A nanobody on phosphoribosylaminoimidazole synthetase: a case study in molecular recognition

Phosphoribosylaminoimidazole synthetase, an enzyme of purine biosynthesis, here from Polycladospora coralii, offers a binder a mixed surface. Its strands display tyrosines, a tryptophan and aliphatic side chains. Around them lie lysines, exposed backbone groups and a helix bearing several aspartates. A binder must cover the greasy, aromatic part without leaving polar groups unsatisfied, and must also cope with charge at the edges. The binder studied here is a nanobody, a single antibody domain that makes contact mainly through three loops, CDR1, CDR2 and CDR3. The structures and the effects on binding described below all come from computer prediction; none was measured in a laboratory.

The target, which may be one domain of the full protein: MKVKCIKNKRYMFPRELVMQGNTLTTIFKGLCIDGVYNVYGMCLSGGEIKYLLHDKYAYAMWYYADLFEVIDHRLPSDWYHTFLGYRENSVSNVWGYKELIMHTNHFDDLVDLKEEALEIFHLRKKQMDHMYNRED

The starting nanobody: QVQLAESGGGLVQPGGSLRLSCSASGGTRSIQTMGWYRQAPGKQRELVASIELFGDPDTNYADSVKGRFTISRDNVEKRVYLEMNNLKPEDTAVYYCNAYGQFRFYWGQGTQVTVSS

The two are predicted to dock like this:
């Protein structure tokens, strides 16, 4: 799946501010407006879909799906899915490459940008980038 | 878990200056953005300034503080500074350090800044 960034500002509802009747506007400077990004995974967190991207800073980062327009709807045929249950402030669903779903610590280690997790991510990124660039 | 520690608040006369400091500790590698928010009594919490920790130190400022406030970073220590110059009574608020790390916002406990003669 390929997405185009259409905005980098978003209203957010952090728990601490919602309890005070407040909201937050956040700017996601890791994204270029009109930039095109390949999607390497998806998750559902707090009722909102996020995409796993390789951002302008070359980090593996999760961004809210509503910042984008989908411009290529294809998903890799070898993606997996899991449901992790509904818990406060947690991810309930993940879609993506095998290690993201089936390796116990990989999701969290990738969020923390741990070196071993990044090595796995870059291998899978290379495979998915070849798939996204093919017309056959 | 990330923890944020603020310092540098206080009482200052109009036209004066203060420097706020915030340090992040714990699992800080994934912190993308740090910055400052403020909340005056009876008002919503608002962005004052933010700085990117990844790549170039891109900054963002509220219109009300542009030209008076400067945010800077020490990316090795995961620390940010807010230099506040030409302070006005309307800058009186609790100032909160903030960090964003993908799925979570982290907040400091806040430091009071009071601009009064």
């Amino acid at each position: 799946m390929k997405v185009k960034c259409i905005k980098n500002k978003r209203y957010m509802f952090p728990r601490e501010l919602v309890m005070q009747g407040n909201t937050l506007t956040t700017i996601f400077k890791g994204l270029c407006i009109d930039g095109v990004y390949n999607v390497y995974g998806m998750c559902l967190s707090g009722g909102e879909i996020k995409y796993l991207l390789h951002d302008k800073y070359a980090y593996a980062m999760w961004y809210y799906a509503d910042l984008f327009e989908v411009i290529d709807h294809r998903l890799p045929s070898d993606w997996y899915h899991t449901f992790l249950g509904y818990r406060e402030n947690s991810v309930s669903n993940v879609w993506g490459y095998k290690e993201l779903i089936m390796h116990t610590n990989h999701f969290d280690d990738l969020v923390d940008l741990k070196e071993e997790a990044l090595e796995i991510f870059h291998l899978r990124k290379k495979q998915m980038d070849h798939m996204y660039n093919r017309e056959d | 878990q990330v923890q944020l520690a603020e310092s540098g608040g206080g009482l200052v006369q109009p036209g004066g200056s203060l420097r706020l400091s915030c340090s992040a500790s714990g699992g800080t590698r994934s912190i993308q953005t740090m910055g400052w928010y403020r909340q005056a009594p009876g008002k919503q919490r608002e962005l004052v300034a933010s700085i990117e920790l990844f790549g170039d130190p891109d900054t963002n400022y509220a219109d009300s503080v542009k030209g008076r406030f400067t945010i800077s970073r020490d990316n090795v220590e995961k620390r940010v500074y807010l230099e506040m110059n030409n302070l006005k009574p309307e800058d009186t608020a609790v100032y909160y350090c903030n960090a964003y790390g993908q799925f979570r916002f982290y907040w400091g406990q806040g430091t009071q800044v009071t601009v009064s003669s």

Residues are numbered sequentially along each chain, not by an antibody numbering scheme.

In the starting model, CDR3 filled the centre of the site. The binder's Phe103 sat among the target's Cys43, Ser45, Lys50, Trp62, Val91, Phe107 and Val111. Beside it, the side chain of binder Gln102 hydrogen-bonded to the backbone of target Trp62 and Val111, and binder Phe105 rested on target Met12, Pro14 and Leu24. CDR2 reached the target's tyrosines through Phe54 and its Lys29 through Glu52 and Asp58. CDR1 lay near target Leu113, and framework residues such as Arg45 and Trp107 covered target Leu17 and Glu16. This design was the first reference; each step below changed the current reference, which was replaced only when a variant was predicted to be better.

The first step made the mutation T59E at the end of CDR2. It left predicted affinity essentially unchanged, and the reference stayed as it was. Neither the binder's original Thr59 nor the new Glu59 had a lasting contact with the target. That offers a simple likely reason: a charge placed outside the interface has little there to help or to harm.

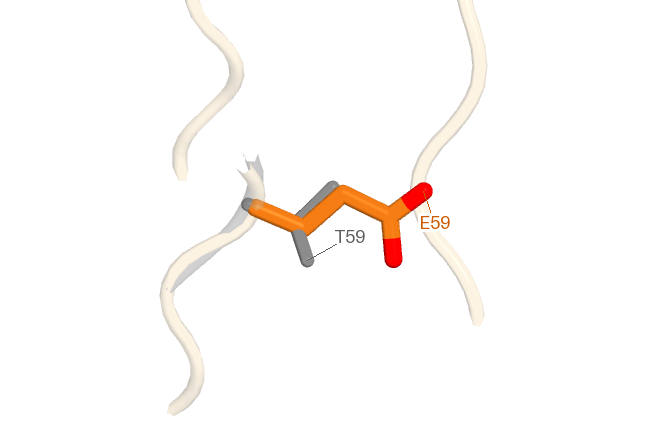
T59E in CDR2, with the old side chain in gray and the new one in orange; no target residue, which would be blue, is close enough to be drawn. Only one of the repeated predictions is pictured each time, with dashes for its possible hydrogen bonds; the text goes by what most predictions agree on, which may be fewer bonds.

Next came Q32W/E52K, one mutation in CDR1 and one in CDR2. The double variant underperformed in silico and was not kept. In the reference, binder Gln32 touched target Met61 and binder Glu52 lay against target Lys29. Exchanging glutamate for lysine put a positive charge where the target already has one, and repulsion may have contributed. The variant's model was too uncertain for its new contacts to be read, however, and the two mutations were not tested apart.

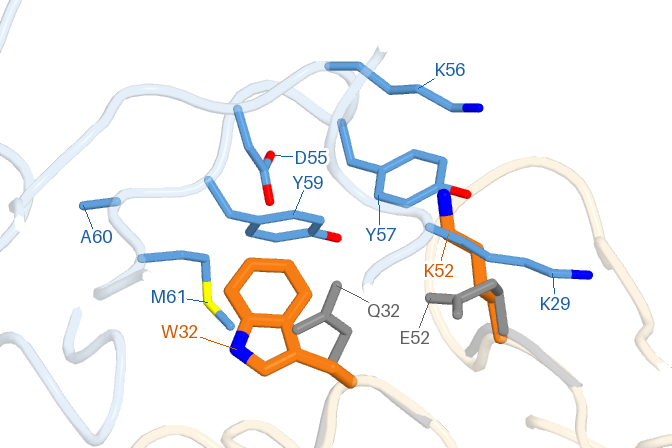
Q32W/E52K laid onto the earlier design's pose, near target Lys29, Tyr57, Tyr59 and Met61.

The third step, F54M/Q102V, changed CDR2 and CDR3 together. The modelled interface deteriorated, so the reference was retained. Binder Phe54 had covered target Tyr57, Tyr59 and Met61, while binder Gln102 had supplied hydrogen bonds to the backbone of Trp62 and Val111. Valine cannot make such side-chain bonds, a plausible cost, but the share of each mutation is unknown and the variant's pose was again unreliable.

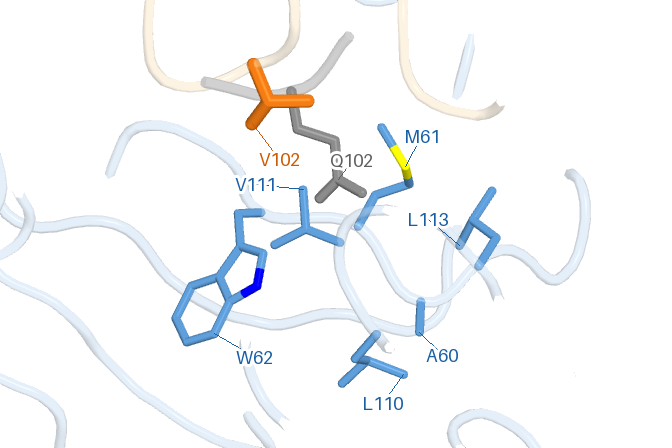
Q102V, from the double mutation, near target Met61, Trp62 and Val111.

Y100R replaced an aromatic residue of CDR3 with a long, positively charged one. Predicted affinity barely moved, and the reference was not replaced. Binder Tyr100 had rested on target Phe28; Arg100 rested on target Thr26 instead. Contacts of binder Arg29 with target Leu113 and of binder Phe54 with target Tyr57 disappeared. One contact had been traded for another at this position, which may be why the outcome was so even.

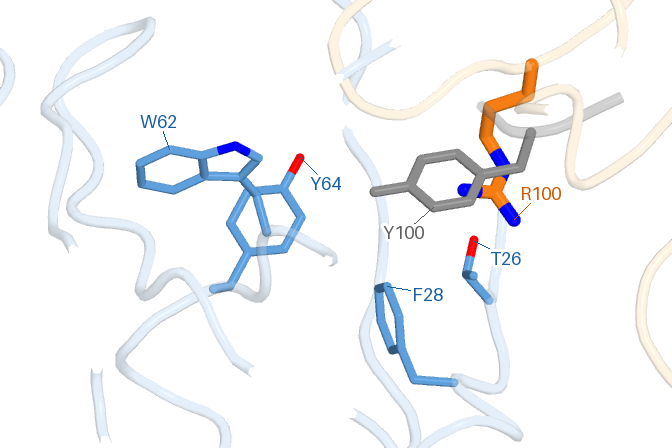
Y100R in CDR3, near target Thr26, Phe28 and Tyr64.

In the fifth step, E52Y/F54L altered two neighbouring positions of CDR2. The pair outperformed the reference in silico and became the new reference. Binder Tyr52 kept the contact with target Lys29, added target Tyr57, and hydrogen-bonded through its side chain to the backbone of Gly30. Leu54 still covered target Tyr59 and Met61 but gave up Tyr57. Elsewhere, binder Asp56 now touched Tyr57, and the backbone of binder Gln102 bonded to target Lys50. Tyrosine's combination of an aromatic ring and a polar hydroxyl probably suits this mixed patch, though the gain belongs to the pair and cannot be divided between them.

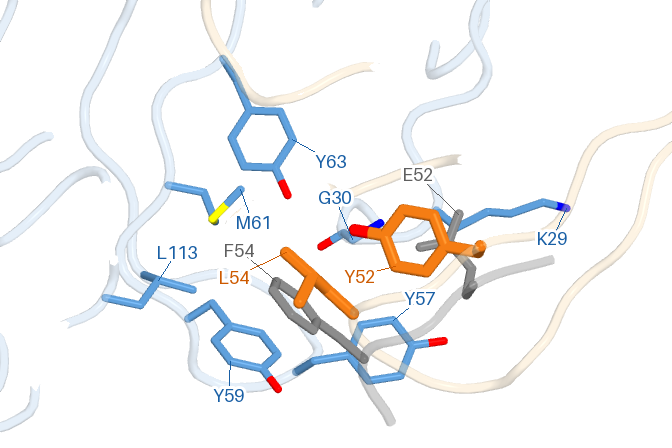
E52Y/F54L in CDR2, near target Lys29, Gly30, Tyr57, Tyr59 and Met61.

S30G then removed a side chain from CDR1. This variant was predicted to bind more tightly and was carried forward. The result is surprising at the position itself: binder Ser30 had hydrogen-bonded to the backbone of target Val111 and lain against Leu113, whereas Gly30 made only slight contact with Met61, Val111 and Leu113. New contacts appeared elsewhere, including a hydrogen bond from binder Trp107 to target Glu16 and one from the backbone of binder Arg45 to target Asn22. Whether these account for the improvement is not clear from the model.

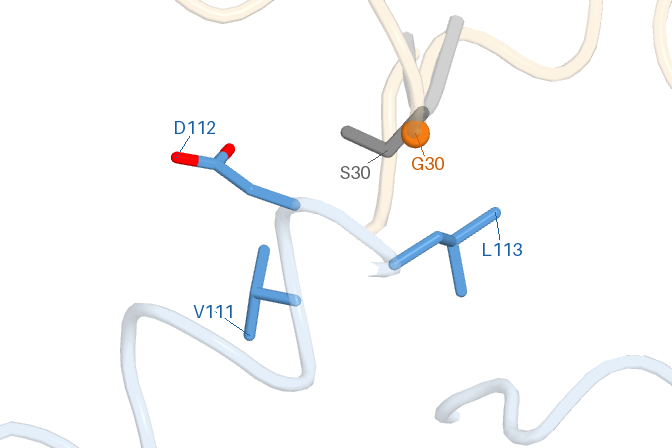
S30G in CDR1, near target Val111, Asp112 and Leu113.

The seventh step returned to CDR2 with Y52V. The modelled interaction became weaker, and tyrosine was kept. Binder Val52 still touched target Lys29 but lost both Tyr57 and the hydrogen bond to the backbone of Gly30. Valine is smaller and has no polar group in its side chain, so it probably could not replace what tyrosine had provided.

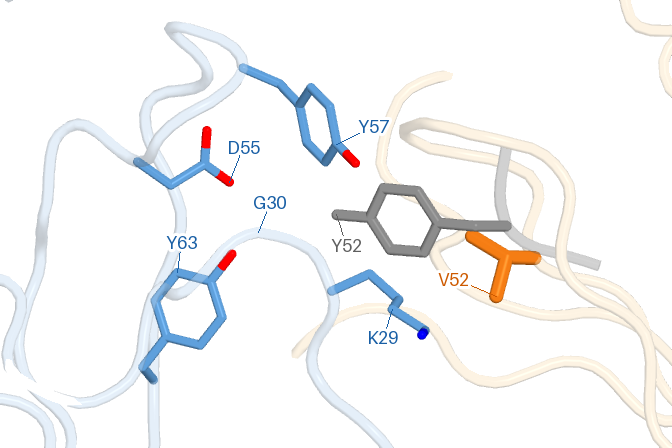
Y52V in CDR2, near target Lys29, Gly30 and Tyr57.

With Y100N, CDR3 was tested at position 100 again, this time with a small polar residue. Predicted affinity decreased, and the mutation was dropped. Binder Tyr100 had by now settled against both Met12 and Phe28 of the target; Asn100 merely grazed Thr26. A hydrogen bond between binder Gln39 and target Gln20 was also lost. Asparagine is probably too small to cover this patch, whereas the longer arginine tried earlier had at least found a substitute contact.

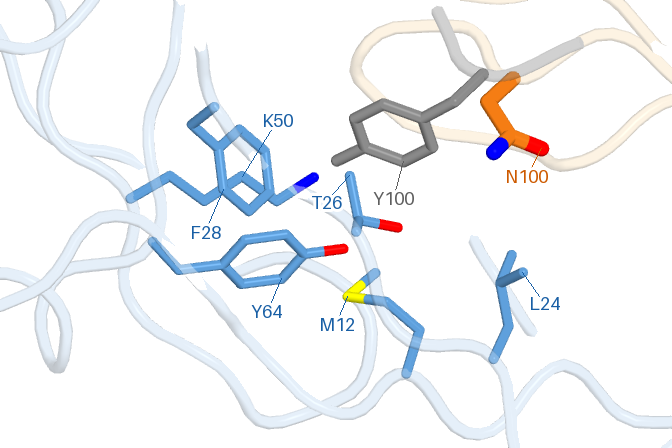
Y100N in CDR3, near target Met12, Thr26 and Phe28.

F103Y added a single hydroxyl group to the ring at the centre of CDR3. The variant underperformed the reference in silico and was set aside. Binder Tyr103 kept its contacts with target Ser45, Lys50, Val91, Phe107 and Val111 but lost Cys43 and Trp62. New backbone hydrogen bonds formed, from Tyr103 to Ser45 and from binder Thr28 and Arg29 to Asp112, yet they evidently did not compensate in the prediction. The likely reason is that an added polar group fits poorly into a largely nonpolar pocket.

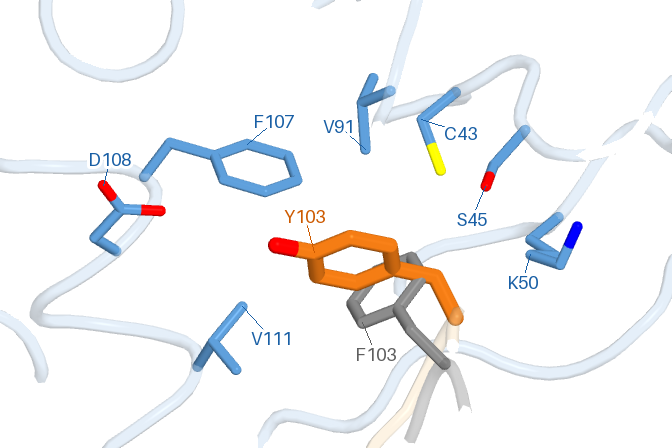
F103Y in CDR3, near target Cys43, Ser45, Val91, Phe107 and Val111.

At the neighbouring position, Q102V was now made alone. Here the modelled interface deteriorated badly, and glutamine remained. In the reference, binder Gln102 touched target Met61, Trp62 and Val111, its side chain bonded to the backbone of Trp62 and Val111, and its own backbone bonded to Lys50. Val102 retained only the contact with Trp62. Valine's side chain cannot form hydrogen bonds, so the exposed backbone groups of the target were probably left without a partner.

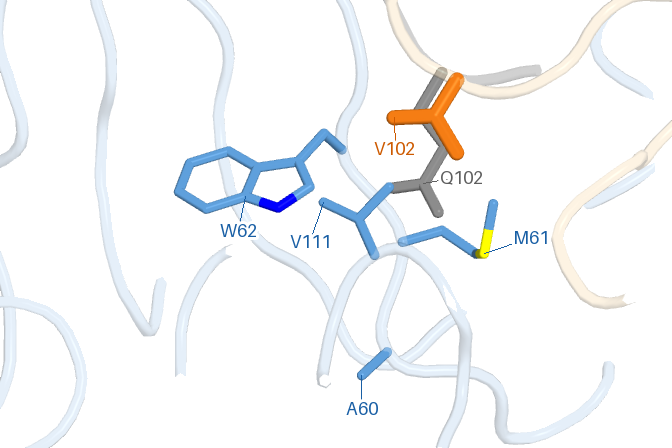
Q102V in CDR3, near target Met61, Trp62 and Val111.

G27R introduced a long, positively charged side chain into CDR1. The modelled interface improved, and the variant became the reference. Binder Gly27 had barely met target Asp112. Arg27 formed a salt bridge with Asp109, hydrogen-bonded to the backbone of Asp108, and lay against Asp108 and Asp112; the backbone of binder Arg29 also bonded to Asp112. Attraction between opposite charges is the probable cause, and it seems to have outweighed the nearness of target Lys114, which carries the same charge as arginine.

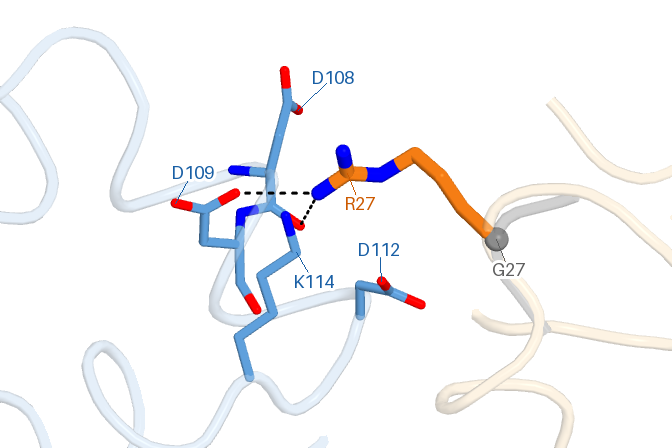
G27R in CDR1, near target Asp108, Asp109, Asp112 and Lys114.

In CDR2, G55W exchanged the smallest side chain for the largest. The variant was predicted to bind more weakly and did not go forward. This happened despite a wealth of new contacts: binder Trp55 reached target Phe28, Lys29, Gly30, Tyr57, Tyr59 and Tyr63, where Gly55 had only brushed Tyr57. Meanwhile binder Tyr52 lost Tyr57, and binder Gln102 lost its contact with Trp62. Such a bulky residue may have disturbed its neighbours, but the contacts alone do not settle the matter.

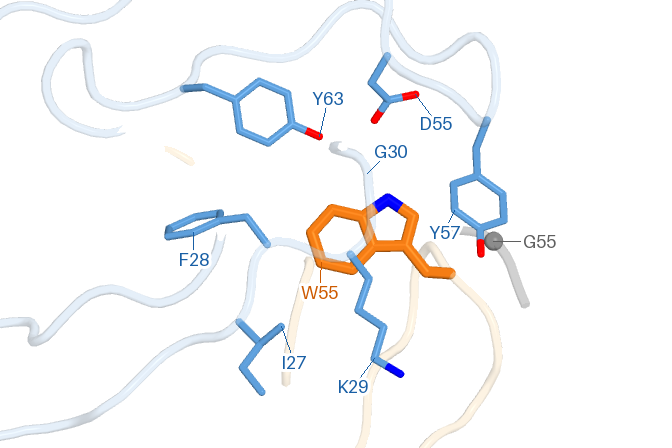
G55W in CDR2, near target Phe28, Lys29, Gly30, Tyr57 and Tyr63.

D56I/Q102F replaced two polar residues with nonpolar ones, in CDR2 and CDR3. Predicted affinity fell sharply, and neither mutation was adopted. Binder Asp56 had hydrogen-bonded to target Tyr57, which Ile56 scarcely touched. Phe102 gained contacts with target Val91 and Phe107 but gave up the hydrogen bonds to the backbone of Trp62 and Val111. Binder Arg27 also shifted its salt bridge from Asp109 to Asp112. The loss of polar partners at both positions is a reasonable explanation, although the pair does not show which loss mattered more.

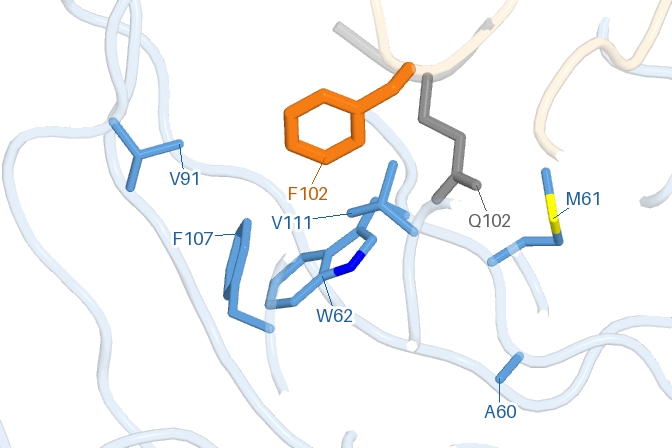
Q102F, from the double mutation, near target Trp62, Val91, Phe107 and Val111.

The next step, L54F, restored the original phenylalanine of CDR2 in its new surroundings. The modelled interaction weakened, and leucine stayed in the reference. Binder Phe54 held on to target Tyr59, Met61 and Leu113 and regained Tyr57. At the same time, binder Asp56 lost its contact and its hydrogen bond with that same tyrosine. The larger ring may simply have crowded out the aspartate.

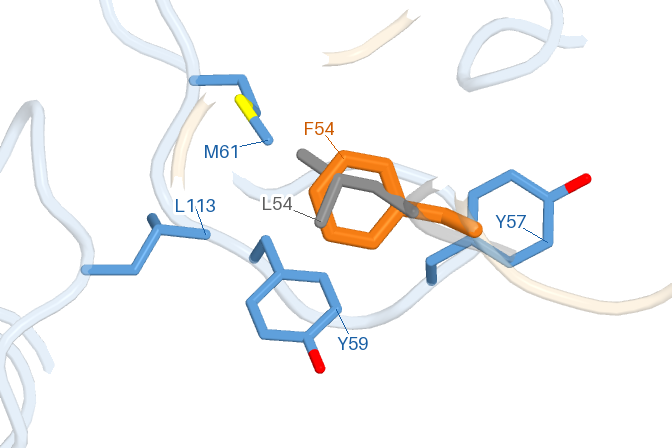
L54F in CDR2, near target Tyr57, Tyr59, Met61 and Leu113.

G30S/Y100R combined a return to serine in CDR1 with arginine in CDR3. Together they underperformed in silico, and the reference stood. Binder Ser30 recovered its hydrogen bond to the backbone of target Val111, and Arg100 gained one to the backbone of Ile27 while losing Met12. Binder Arg27 gave up its bonds at Asp108 and Asp109 for a salt bridge with Asp112. More hydrogen bonds at the mutated positions did not mean a better prediction, and the contacts do not reveal which mutation was responsible.

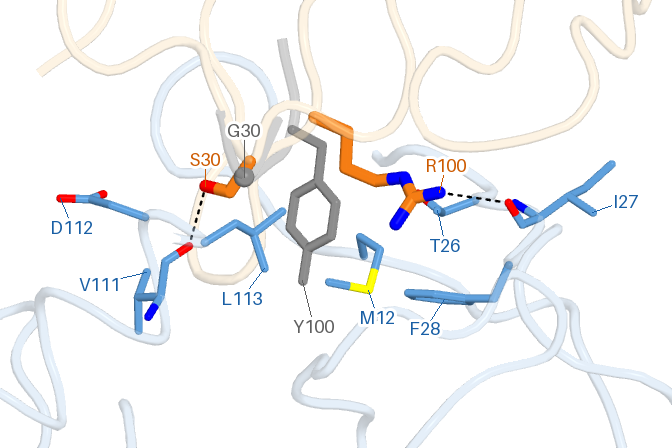
G30S/Y100R, near target Met12, Thr26, Phe28, Val111 and Leu113.

G55V/F105Y followed, in CDR2 and CDR3. The modelled interface deteriorated greatly, and both mutations were rejected. Locally, little seemed amiss: binder Val55 lay against target Tyr57, and Tyr105 kept Met12, Pro14 and Leu24 while adding a hydrogen bond to Thr26. Yet binder Asp56 lost its hydrogen bond with Tyr57, and binder Gln102 lost Trp62. These losses may have contributed, but they hardly explain so large a fall, and the two mutations cannot be separated.

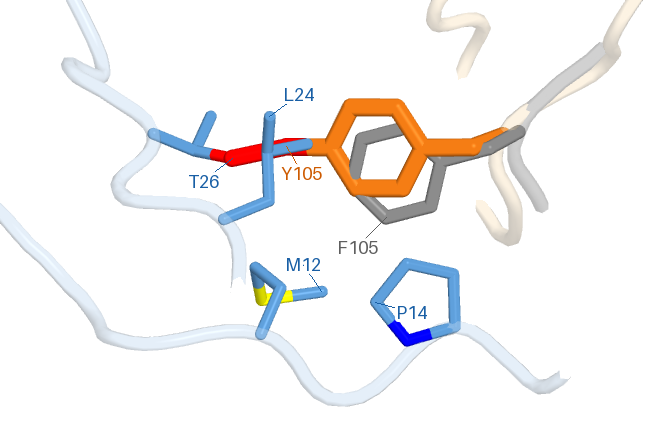
F105Y, from the double mutation, near target Met12, Pro14, Leu24 and Thr26.

R27I tested a nonpolar side chain at the arginine position of CDR1. Predicted affinity decreased, and arginine was retained. Binder Ile27 touched only target Asp112; the salt bridge with Asp109 and the bond to the backbone of Asp108 were gone, as were the contacts of binder Arg29 with Asp112. An uncharged side chain among aspartates probably forfeits the electrostatic attraction.

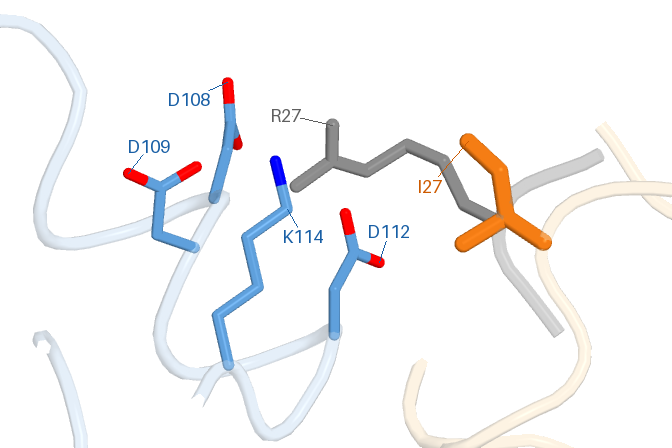
R27I in CDR1, near target Asp108, Asp109, Asp112 and Lys114.

R27V posed the same question with a smaller residue. It too was predicted to bind more weakly than the reference, which did not change. The pattern of contacts matched that of isoleucine: binder Val27 met only target Asp112, and Arg29 again lost its hold there. The shared absence of charge is the simplest reading of both results.

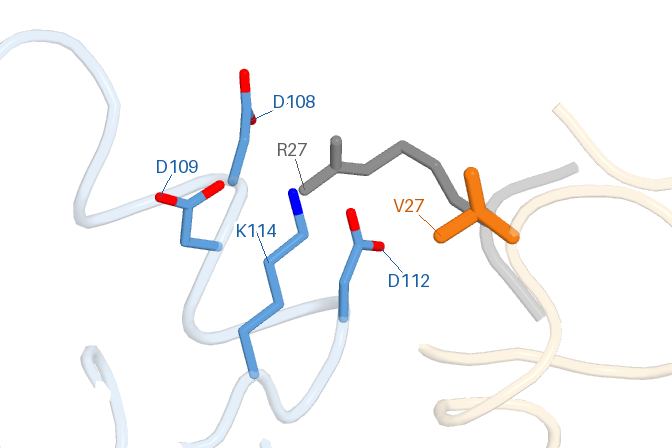
R27V in CDR1, near target Asp108, Asp109, Asp112 and Lys114.

The best design overall was therefore the reference set by G27R, which differs from the starting nanobody by G27R/S30G/E52Y/F54L. It is predicted to bind far more tightly than the start, and its modelled interface is confident.

The best design: QVQLAESGGGLVQPGGSLRLSCSASGRTRGIQTMGWYRQAPGKQRELVASIYLLGDPDTNYADSVKGRFTISRDNVEKRVYLEMNNLKPEDTAVYYCNAYGQFRFYWGQGTQVTVSS

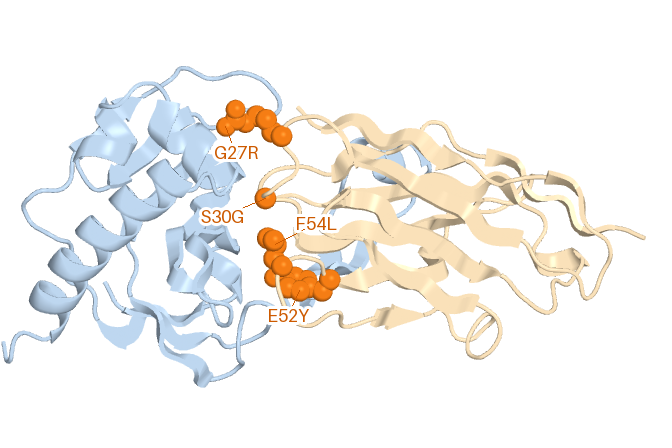
The whole complex, with the target in pale blue, the binder in pale orange, and the side chains that differ from the start as orange spheres.

What this target wants from a binder, as far as the predictions go, is a nonpolar centre with precisely placed polar groups around it. At position 103 they favor phenylalanine, held among target Trp62, Phe107 and Val111; even tyrosine was worse. At position 102 they favor glutamine, whose side chain serves the backbone of Trp62 and Val111. Valine alone was far worse there, and phenylalanine failed as part of a pair.

Near target Asp108, Asp109 and Asp112, the predictions favor arginine at position 27 over glycine, isoleucine and valine. In CDR2, tyrosine at position 52 suits Lys29, Tyr57 and the backbone of Gly30 better than valine does. Leucine at position 54 is preferred to phenylalanine, apparently leaving Asp56 free to bond with Tyr57. At position 100, a side chain large enough to reach Met12 or Phe28 seems useful: tyrosine serves well, arginine alone was roughly equal in the starting design, and asparagine was worse.

Some advice is less certain. Glycine was better than serine at position 30, for reasons the contacts do not show. At position 55, tryptophan was worse than glycine despite its many contacts, so filling space there is best avoided. Phenylalanine at position 105 covers Met12, Pro14 and Leu24, but its replacement by tyrosine was tried only alongside another mutation. Position 59 lies outside the interface and offers little leverage. Above all, the predictions favor matching charge and polarity to each part of the surface over merely adding contacts.